Substitutions in a minibinder against a Eubacterium carrier domain

The target is a carrier domain-containing protein from Eubacterium sp. AF36-5BH, possibly just one domain of it. The site is a largely helical surface of aliphatic side chains, bordered by serines and charged residues.

Target sequence: MRRENAVDIKEGVIECIETIISEIVSGIVVDENTLISREIGIDSLGIVSLVLELEDKFEIDLDDYLADIRSCKDVKTLIEVVTKAKNS

Starting binder, 66 residues: SEDERRTIKLIRMIRTIDPADRENPAAQELLAHANRLDREAKAGRLTISFEELKAFNREKRLESAQ

Predicted starting complex, target first:
Amino acid sequence: MRRENAVDIKEGVIECIETIISEIVSGIVVDENTLISREIGIDSLGIVSLVLELEDKFEIDLDDYLADIRSCKDVKTLIEVVTKAKNS
Amino acid sequence: SEDERRTIKLIRMIRTIDPADRENPAAQELLAHANRLDREAKAGRLTISFEELKAFNREKRLESAQ
Repeated sequence: MRRENAVDIKEGVIECIETIISEIVSGIVVDENTLISREIGIDSLGIVSLVLELEDKFEIDLDDYLADIRSCKDVKTLIEVVTKAKNS
Repeated sequence: SEDERRTIKLIRMIRTIDPADRENPAAQELLAHANRLDREAKAGRLTISFEELKAFNREKRLESAQ
């Protein structure tokens, strides 16, 4: 059974972010309001890694959404982009 | 091949990062490498695998965080 509700997408995106940042920072609690920034260990190179993690996690192609992803300032906005990509 | 397709996509993603926002030497090294790989791919001579390029990106990401 495939789970596609908003809670599943939110949890998956947060998990991907935690995977990326775990190699660089510790003690950060990630939620929807968390800013996507170098301060949590996500720089321009981290965004590339994050896209790869998201594509693997959700089995989707994010090629058409790269500009949107690079523009995301927080986790909430990123969840919206992944939701749009998954439903498209 | 699928590996080559994924690698070419990753090259493109790397070439569109914004190293100027970071002014980070590791990001600049990654970009320079991706530019060489892009030329190799266009010439039909791409020899790096997806996993190798992914690992290089990870290496530079960790360096940039130092």

All structures and outcomes here come from computational prediction rather than measurement.

1. The first mutant has aspartate in place of Phe50, which lies in the binder's third helix against target Leu52. With this substitution, the binder may well bind less avidly, as modelled. Asp50 finds no lasting partner, and binder Asn57 leaves target Val48. A carboxylate is presumably a poor cover for a leucine, so Phe50 stays.

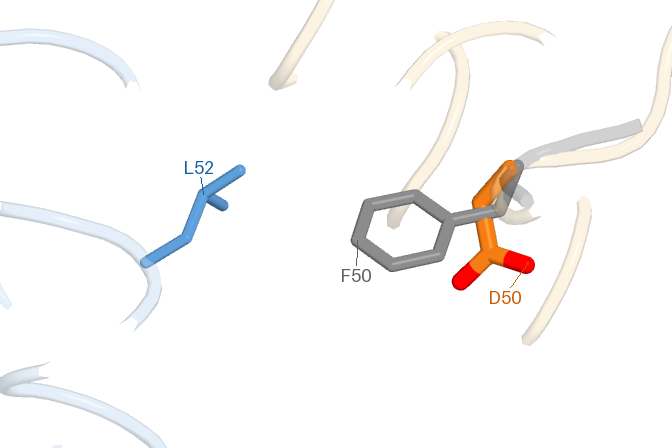
Aspartate in place of Phe50 near target Leu52, with the old side chain gray, the new one orange and target residues blue. Throughout, dashed lines are the polar contacts of just the one model drawn; the text follows the consensus of the predictions, so the two can differ.

2. Next is phenylalanine in place of Arg22, a binder loop residue resting on target Asp43. This mutant's predicted engagement remains about steady, and it is not kept. The ring makes no stable contact, suggesting that the arginine's contact contributes little.

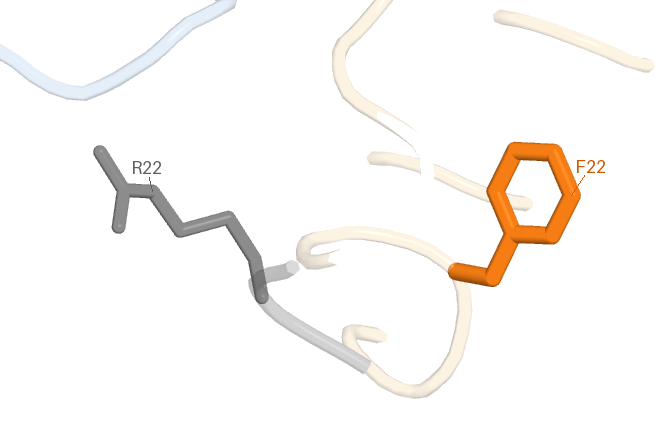
Phenylalanine in place of Arg22, with the old binder laid onto the new pose.

3. Binder Ser64, late in the third helix, hydrogen-bonds to target Asp43. When aspartate is introduced in its place, predicted binding declines, so serine stays. Two carboxylates now sit close together, and repulsion replacing a hydrogen bond is the likely cost.

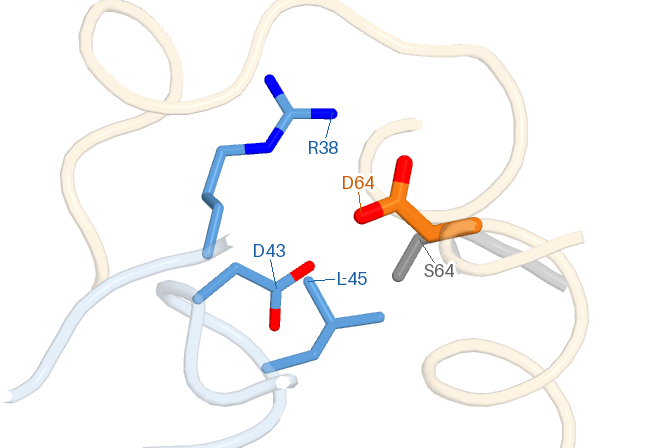
Aspartate in place of Ser64, with target Arg38, Asp43 and Leu45.

4. Arg61, in the binder's third helix, forms a salt bridge with target Glu23, hydrogen-bonds to Ser49 and the Ile20 backbone, and lies across Leu45 and Gly46. For isoleucine in place of Arg61, the prediction is worse binding. Ile61 reaches only target Leu45, probably because it is shorter and lacks a polar tip.

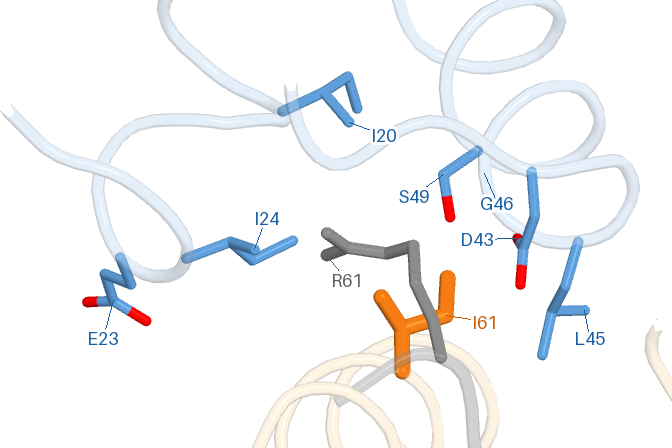
Isoleucine in place of Arg61, with target Ile20, Glu23, Leu45, Gly46 and Ser49.

5. Lysine in place of Arg61 keeps the positive charge that pairs with target Glu23. The substitution is predicted to disfavor complex formation, and arginine stays. Lys61 merely touches target Ser49, without the salt bridge or hydrogen bonds. Charge alone seems insufficient: the site apparently suits the reach and multiple donors of a guanidinium group.

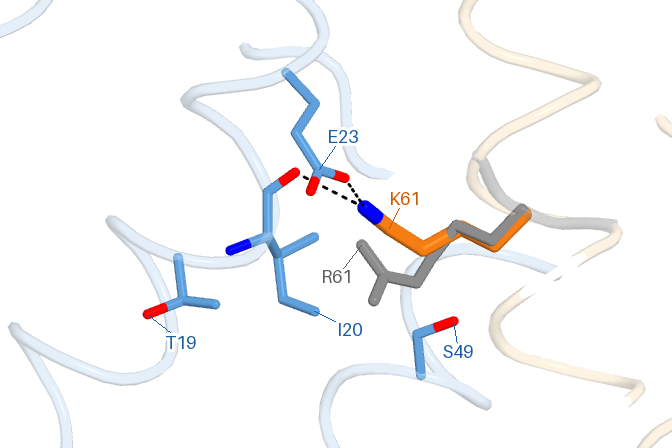
Lysine in place of Arg61, with target Thr19, Ile20, Glu23 and Ser49, and the old binder laid onto the new pose.

6. Glutamine in place of Met13 alters a first-helix residue that contacts target Val48, Val51, Leu52 and Leu66, with a backbone hydrogen bond to Arg70. The computed verdict is inconsequential, and the running best is unchanged. Gln13 still meets target Val48 and Leu66, so its methylenes may supply enough of the packing.

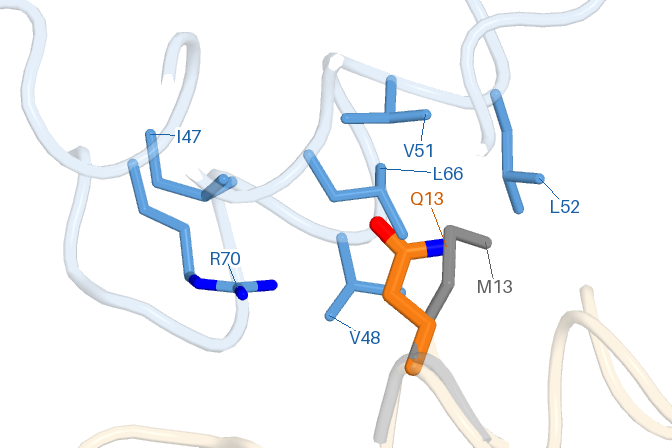
Glutamine in place of Met13, with target Val48, Val51, Leu52 and Leu66.

7. Binder Arg45 sits in a loop, with no persistent target contact. With glutamine in place of Arg45, the binder is expected to bind much as before. Glutamine makes no lasting contact either, the likely reason for the indifference, and is not adopted.

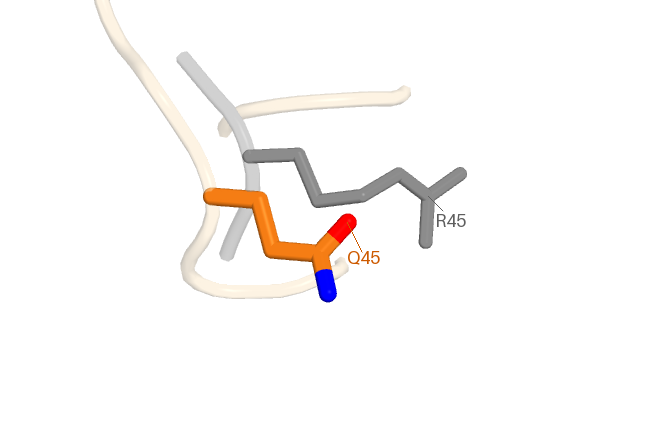
Glutamine in place of binder Arg45.

8. Isoleucine in place of Met13 returns to the target patch of Val48, Val51, Leu52 and Leu66. This mutant's predicted engagement intensifies, and it becomes the running best. Ile13 gives up target Leu52 and the bond to Arg70, but binder Ile14 now meets target Val48, and binder Thr16 meets target Leu66. A compact, branched side chain may let the first helix settle more snugly.

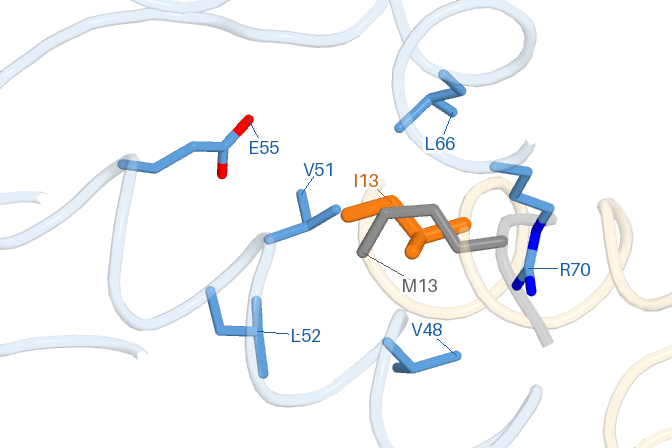
Isoleucine in place of Met13, with target Val48, Val51, Leu52 and Leu66.

9. Asp18, at the end of the binder's first helix, has no stable target contact in the running best. When leucine is introduced in its place, predicted binding improves, and Leu18 is carried forward with Ile13. It lies against target Ser44 and Leu45, while binder Ile17 gains target Ile47 and Arg70. Trading an idle charge for a wider nonpolar surface probably outweighs the hydrogen bonds lost by binder Thr16 and Arg61.

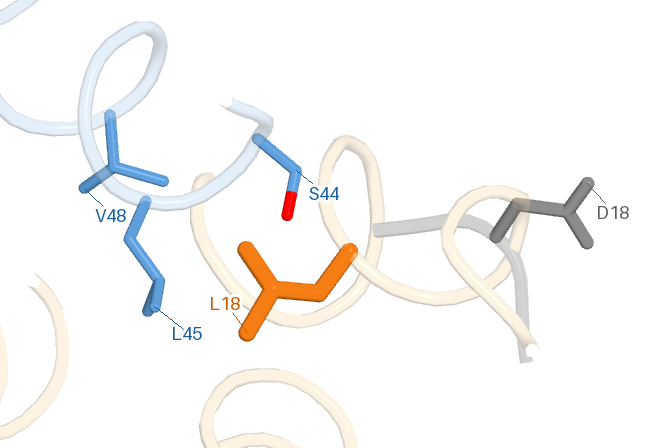
Leucine in place of Asp18, with target Ser44, Leu45 and Val48, and the old binder laid onto the new pose.

10. Binder Arg12, in the first helix, forms a salt bridge with target Asp63. For tryptophan in place of Arg12, the prediction is essentially no change, and arginine stays. The indole rests on target Asp63 and Leu66, so either packing compensates or the salt bridge matters little.

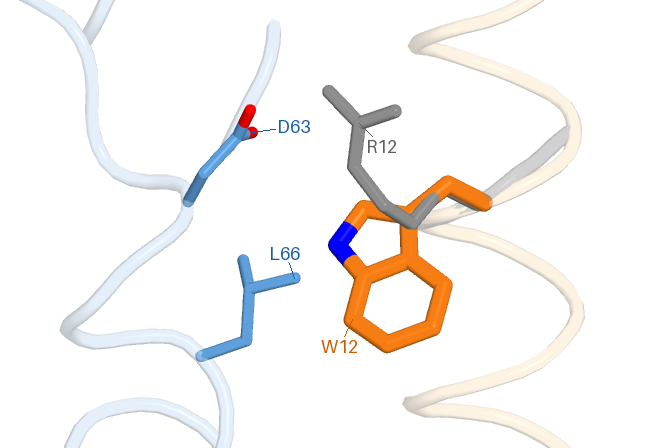
Tryptophan in place of Arg12, with target Asp63 and Leu66.

11. Binder loop residue Asp21 hydrogen-bonds to the side chain and backbone of target Ser44, close to the like charge of target Asp43. Leucine in place of Asp21 is predicted to disfavor complex formation and is dropped. Leu21 holds no steady contact, suggesting that those hydrogen bonds are worth more than relief from the repulsion.

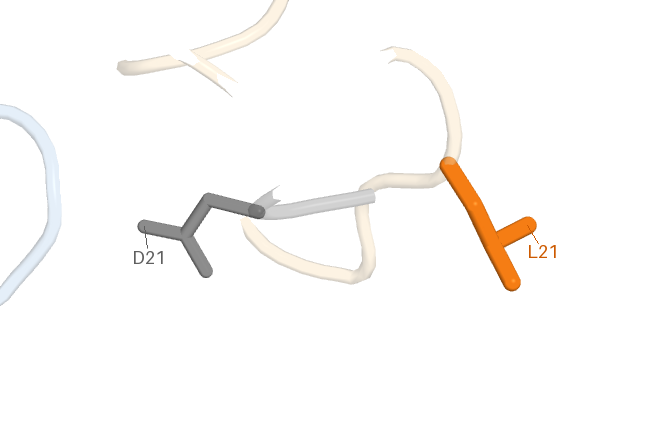
Leucine in place of Asp21, with the old binder laid onto the new pose.

12. Tryptophan in place of Ile17 enlarges a first-helix residue seated among target Ser44, Ile47, Val48 and Arg70. The computed verdict is strongly detrimental. The indole leaves target Ser44 and reaches Val51 and Leu66, but binder Ile14, Thr16 and Leu18 lose target Val48, Leu66 and Leu45, respectively. Its bulk plausibly props the helix away from the surface.

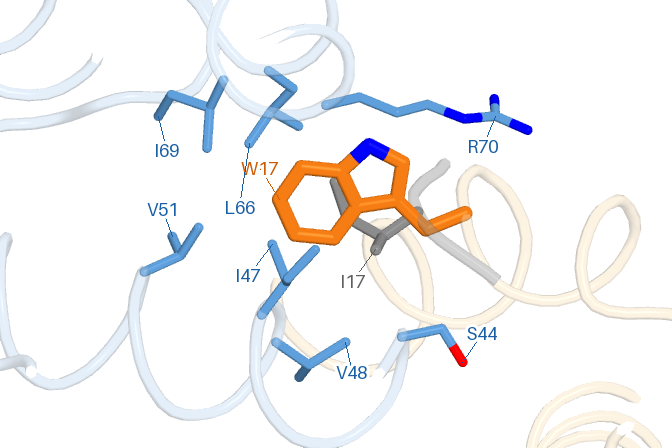
Tryptophan in place of Ile17, with target Ile47, Val48, Val51, Leu66 and Arg70.

13. The next mutant has phenylalanine in place of Ile17, in the same seat by target Ile47 and Val48. The binder is expected to bind about as before, and isoleucine stays. Phe17 extends to target Val51, Leu66 and Ile69. Binder Leu18 again loses target Leu45, but binder Ile14 and Thr16 hold their contacts, so the smaller ring seems to fit, though without net gain.

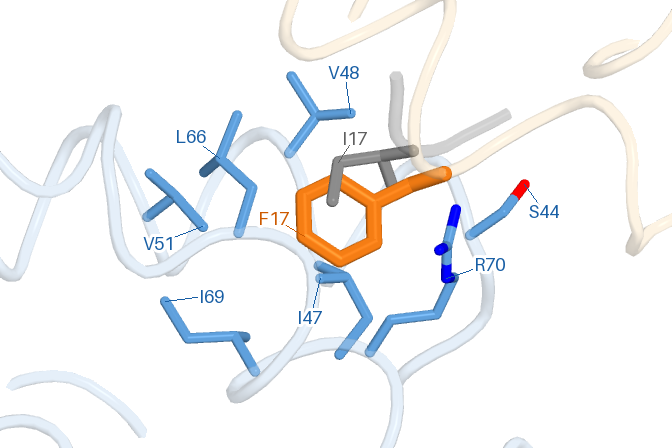
Phenylalanine in place of Ile17, with target Ile47, Val48, Val51, Leu66, Ile69 and Arg70.

14. Isoleucine in place of Leu18 moves the branch point of the side chain covering target Ser44 and Leu45. Predicted engagement remains about steady, and leucine is retained. Ile18 keeps both partners and adds target Val48, so either aliphatic shape appears to serve.

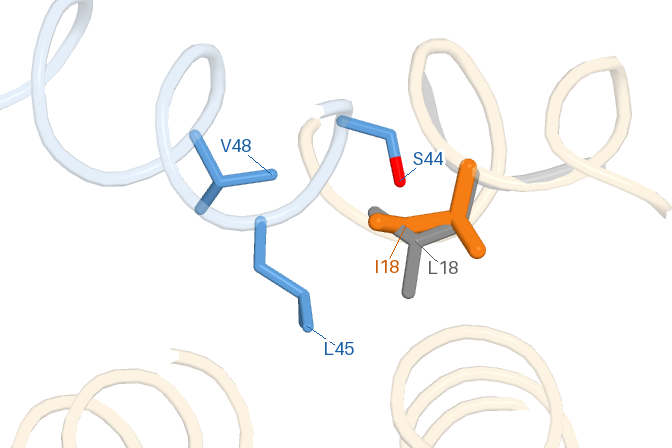
Isoleucine in place of Leu18, with target Ser44, Leu45 and Val48.

15. Binder Arg12 still pairs with target Asp63 in the running best. When asparagine is introduced in its place, predicted binding holds steady, and the mutant is not kept. Asn12 has no lasting target contact, which argues that this salt bridge is dispensable.

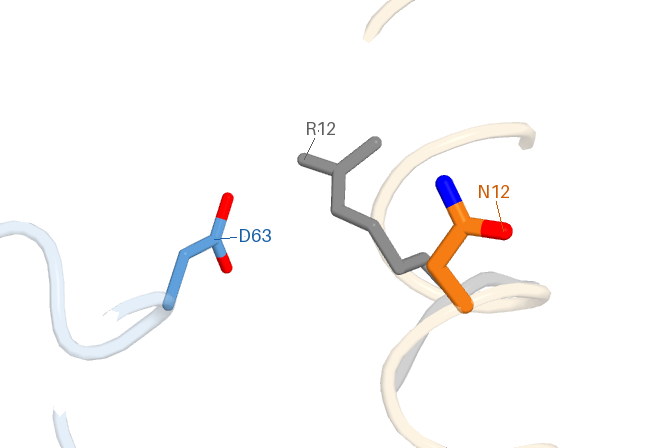
Asparagine in place of Arg12, with target Asp63.

16. Asn57, in the binder's third helix, touches target Val48 and hydrogen-bonds to Ser49 and the Leu45 backbone. For leucine in place of Asn57, the prediction is little change, so asparagine stays. Leu57 lies against the same target residues, with nonpolar contact perhaps offsetting the lost hydrogen bonds.

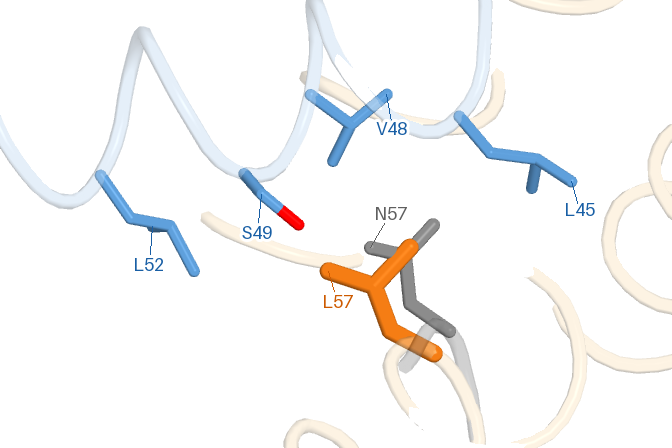
Leucine in place of Asn57, with target Leu45, Val48, Ser49 and Leu52.

17. Proline in place of Leu18 changes the helix-end residue over target Ser44 and Leu45. It is predicted to disfavor complex formation and is dropped. Pro18 touches only target Arg70, while binder Thr16 and Ile17 lose target Leu66 and Ile47, respectively. Proline probably lacks the reach to cover the patch, and having no backbone amide hydrogen, it may also distort the helix end.

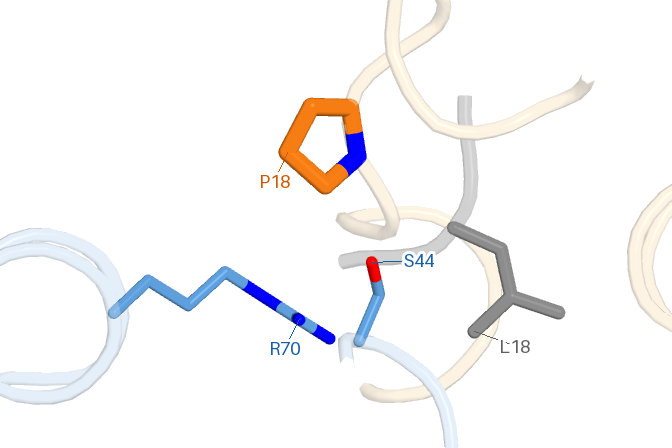
Proline in place of Leu18, with target Ser44 and Arg70, and the old binder laid onto the new pose.

The overall best design has isoleucine in place of Met13 and leucine in place of Asp18. It is predicted to be a far better binder than the start, and its interface is modelled with confidence.

Final sequence: SEDERRTIKLIRIIRTILPADRENPAAQELLAHANRLDREAKAGRLTISFEELKAFNREKRLESAQ

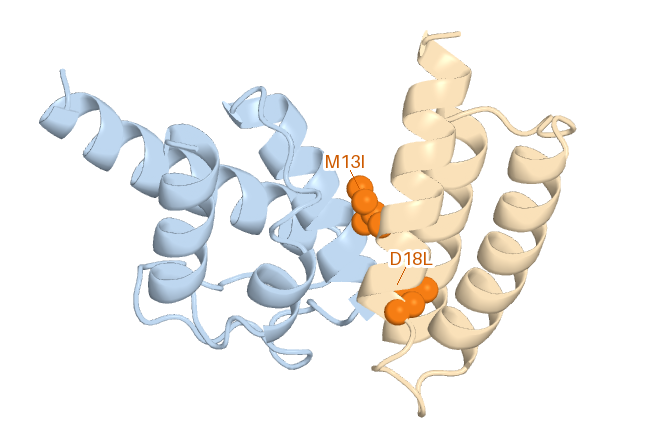
The final complex, with the target pale blue, the binder pale orange, and binder Ile13 and Leu18 as orange spheres.

The predictions favor a first helix that lays medium-sized nonpolar side chains over target Leu45, Ile47, Val48, Val51 and Leu66. In the binder, that means isoleucine at 13, isoleucine or phenylalanine at 17, and leucine or isoleucine at 18, with Phe50 from the third helix covering target Leu52. Around this core they favor particular polar groups: binder Asp21 bonded to target Ser44, binder Ser64 to target Asp43, and binder Arg61, which in the final model bonds to the backbone of target Ile20 and Gly41. Binder positions 12, 22, 45 and 57 tolerate the substitutions tried. The predictions disfavor aspartate at 50 or 64, leucine at 21, proline at 18, lysine or isoleucine at 61, and above all the bulk of tryptophan at 17.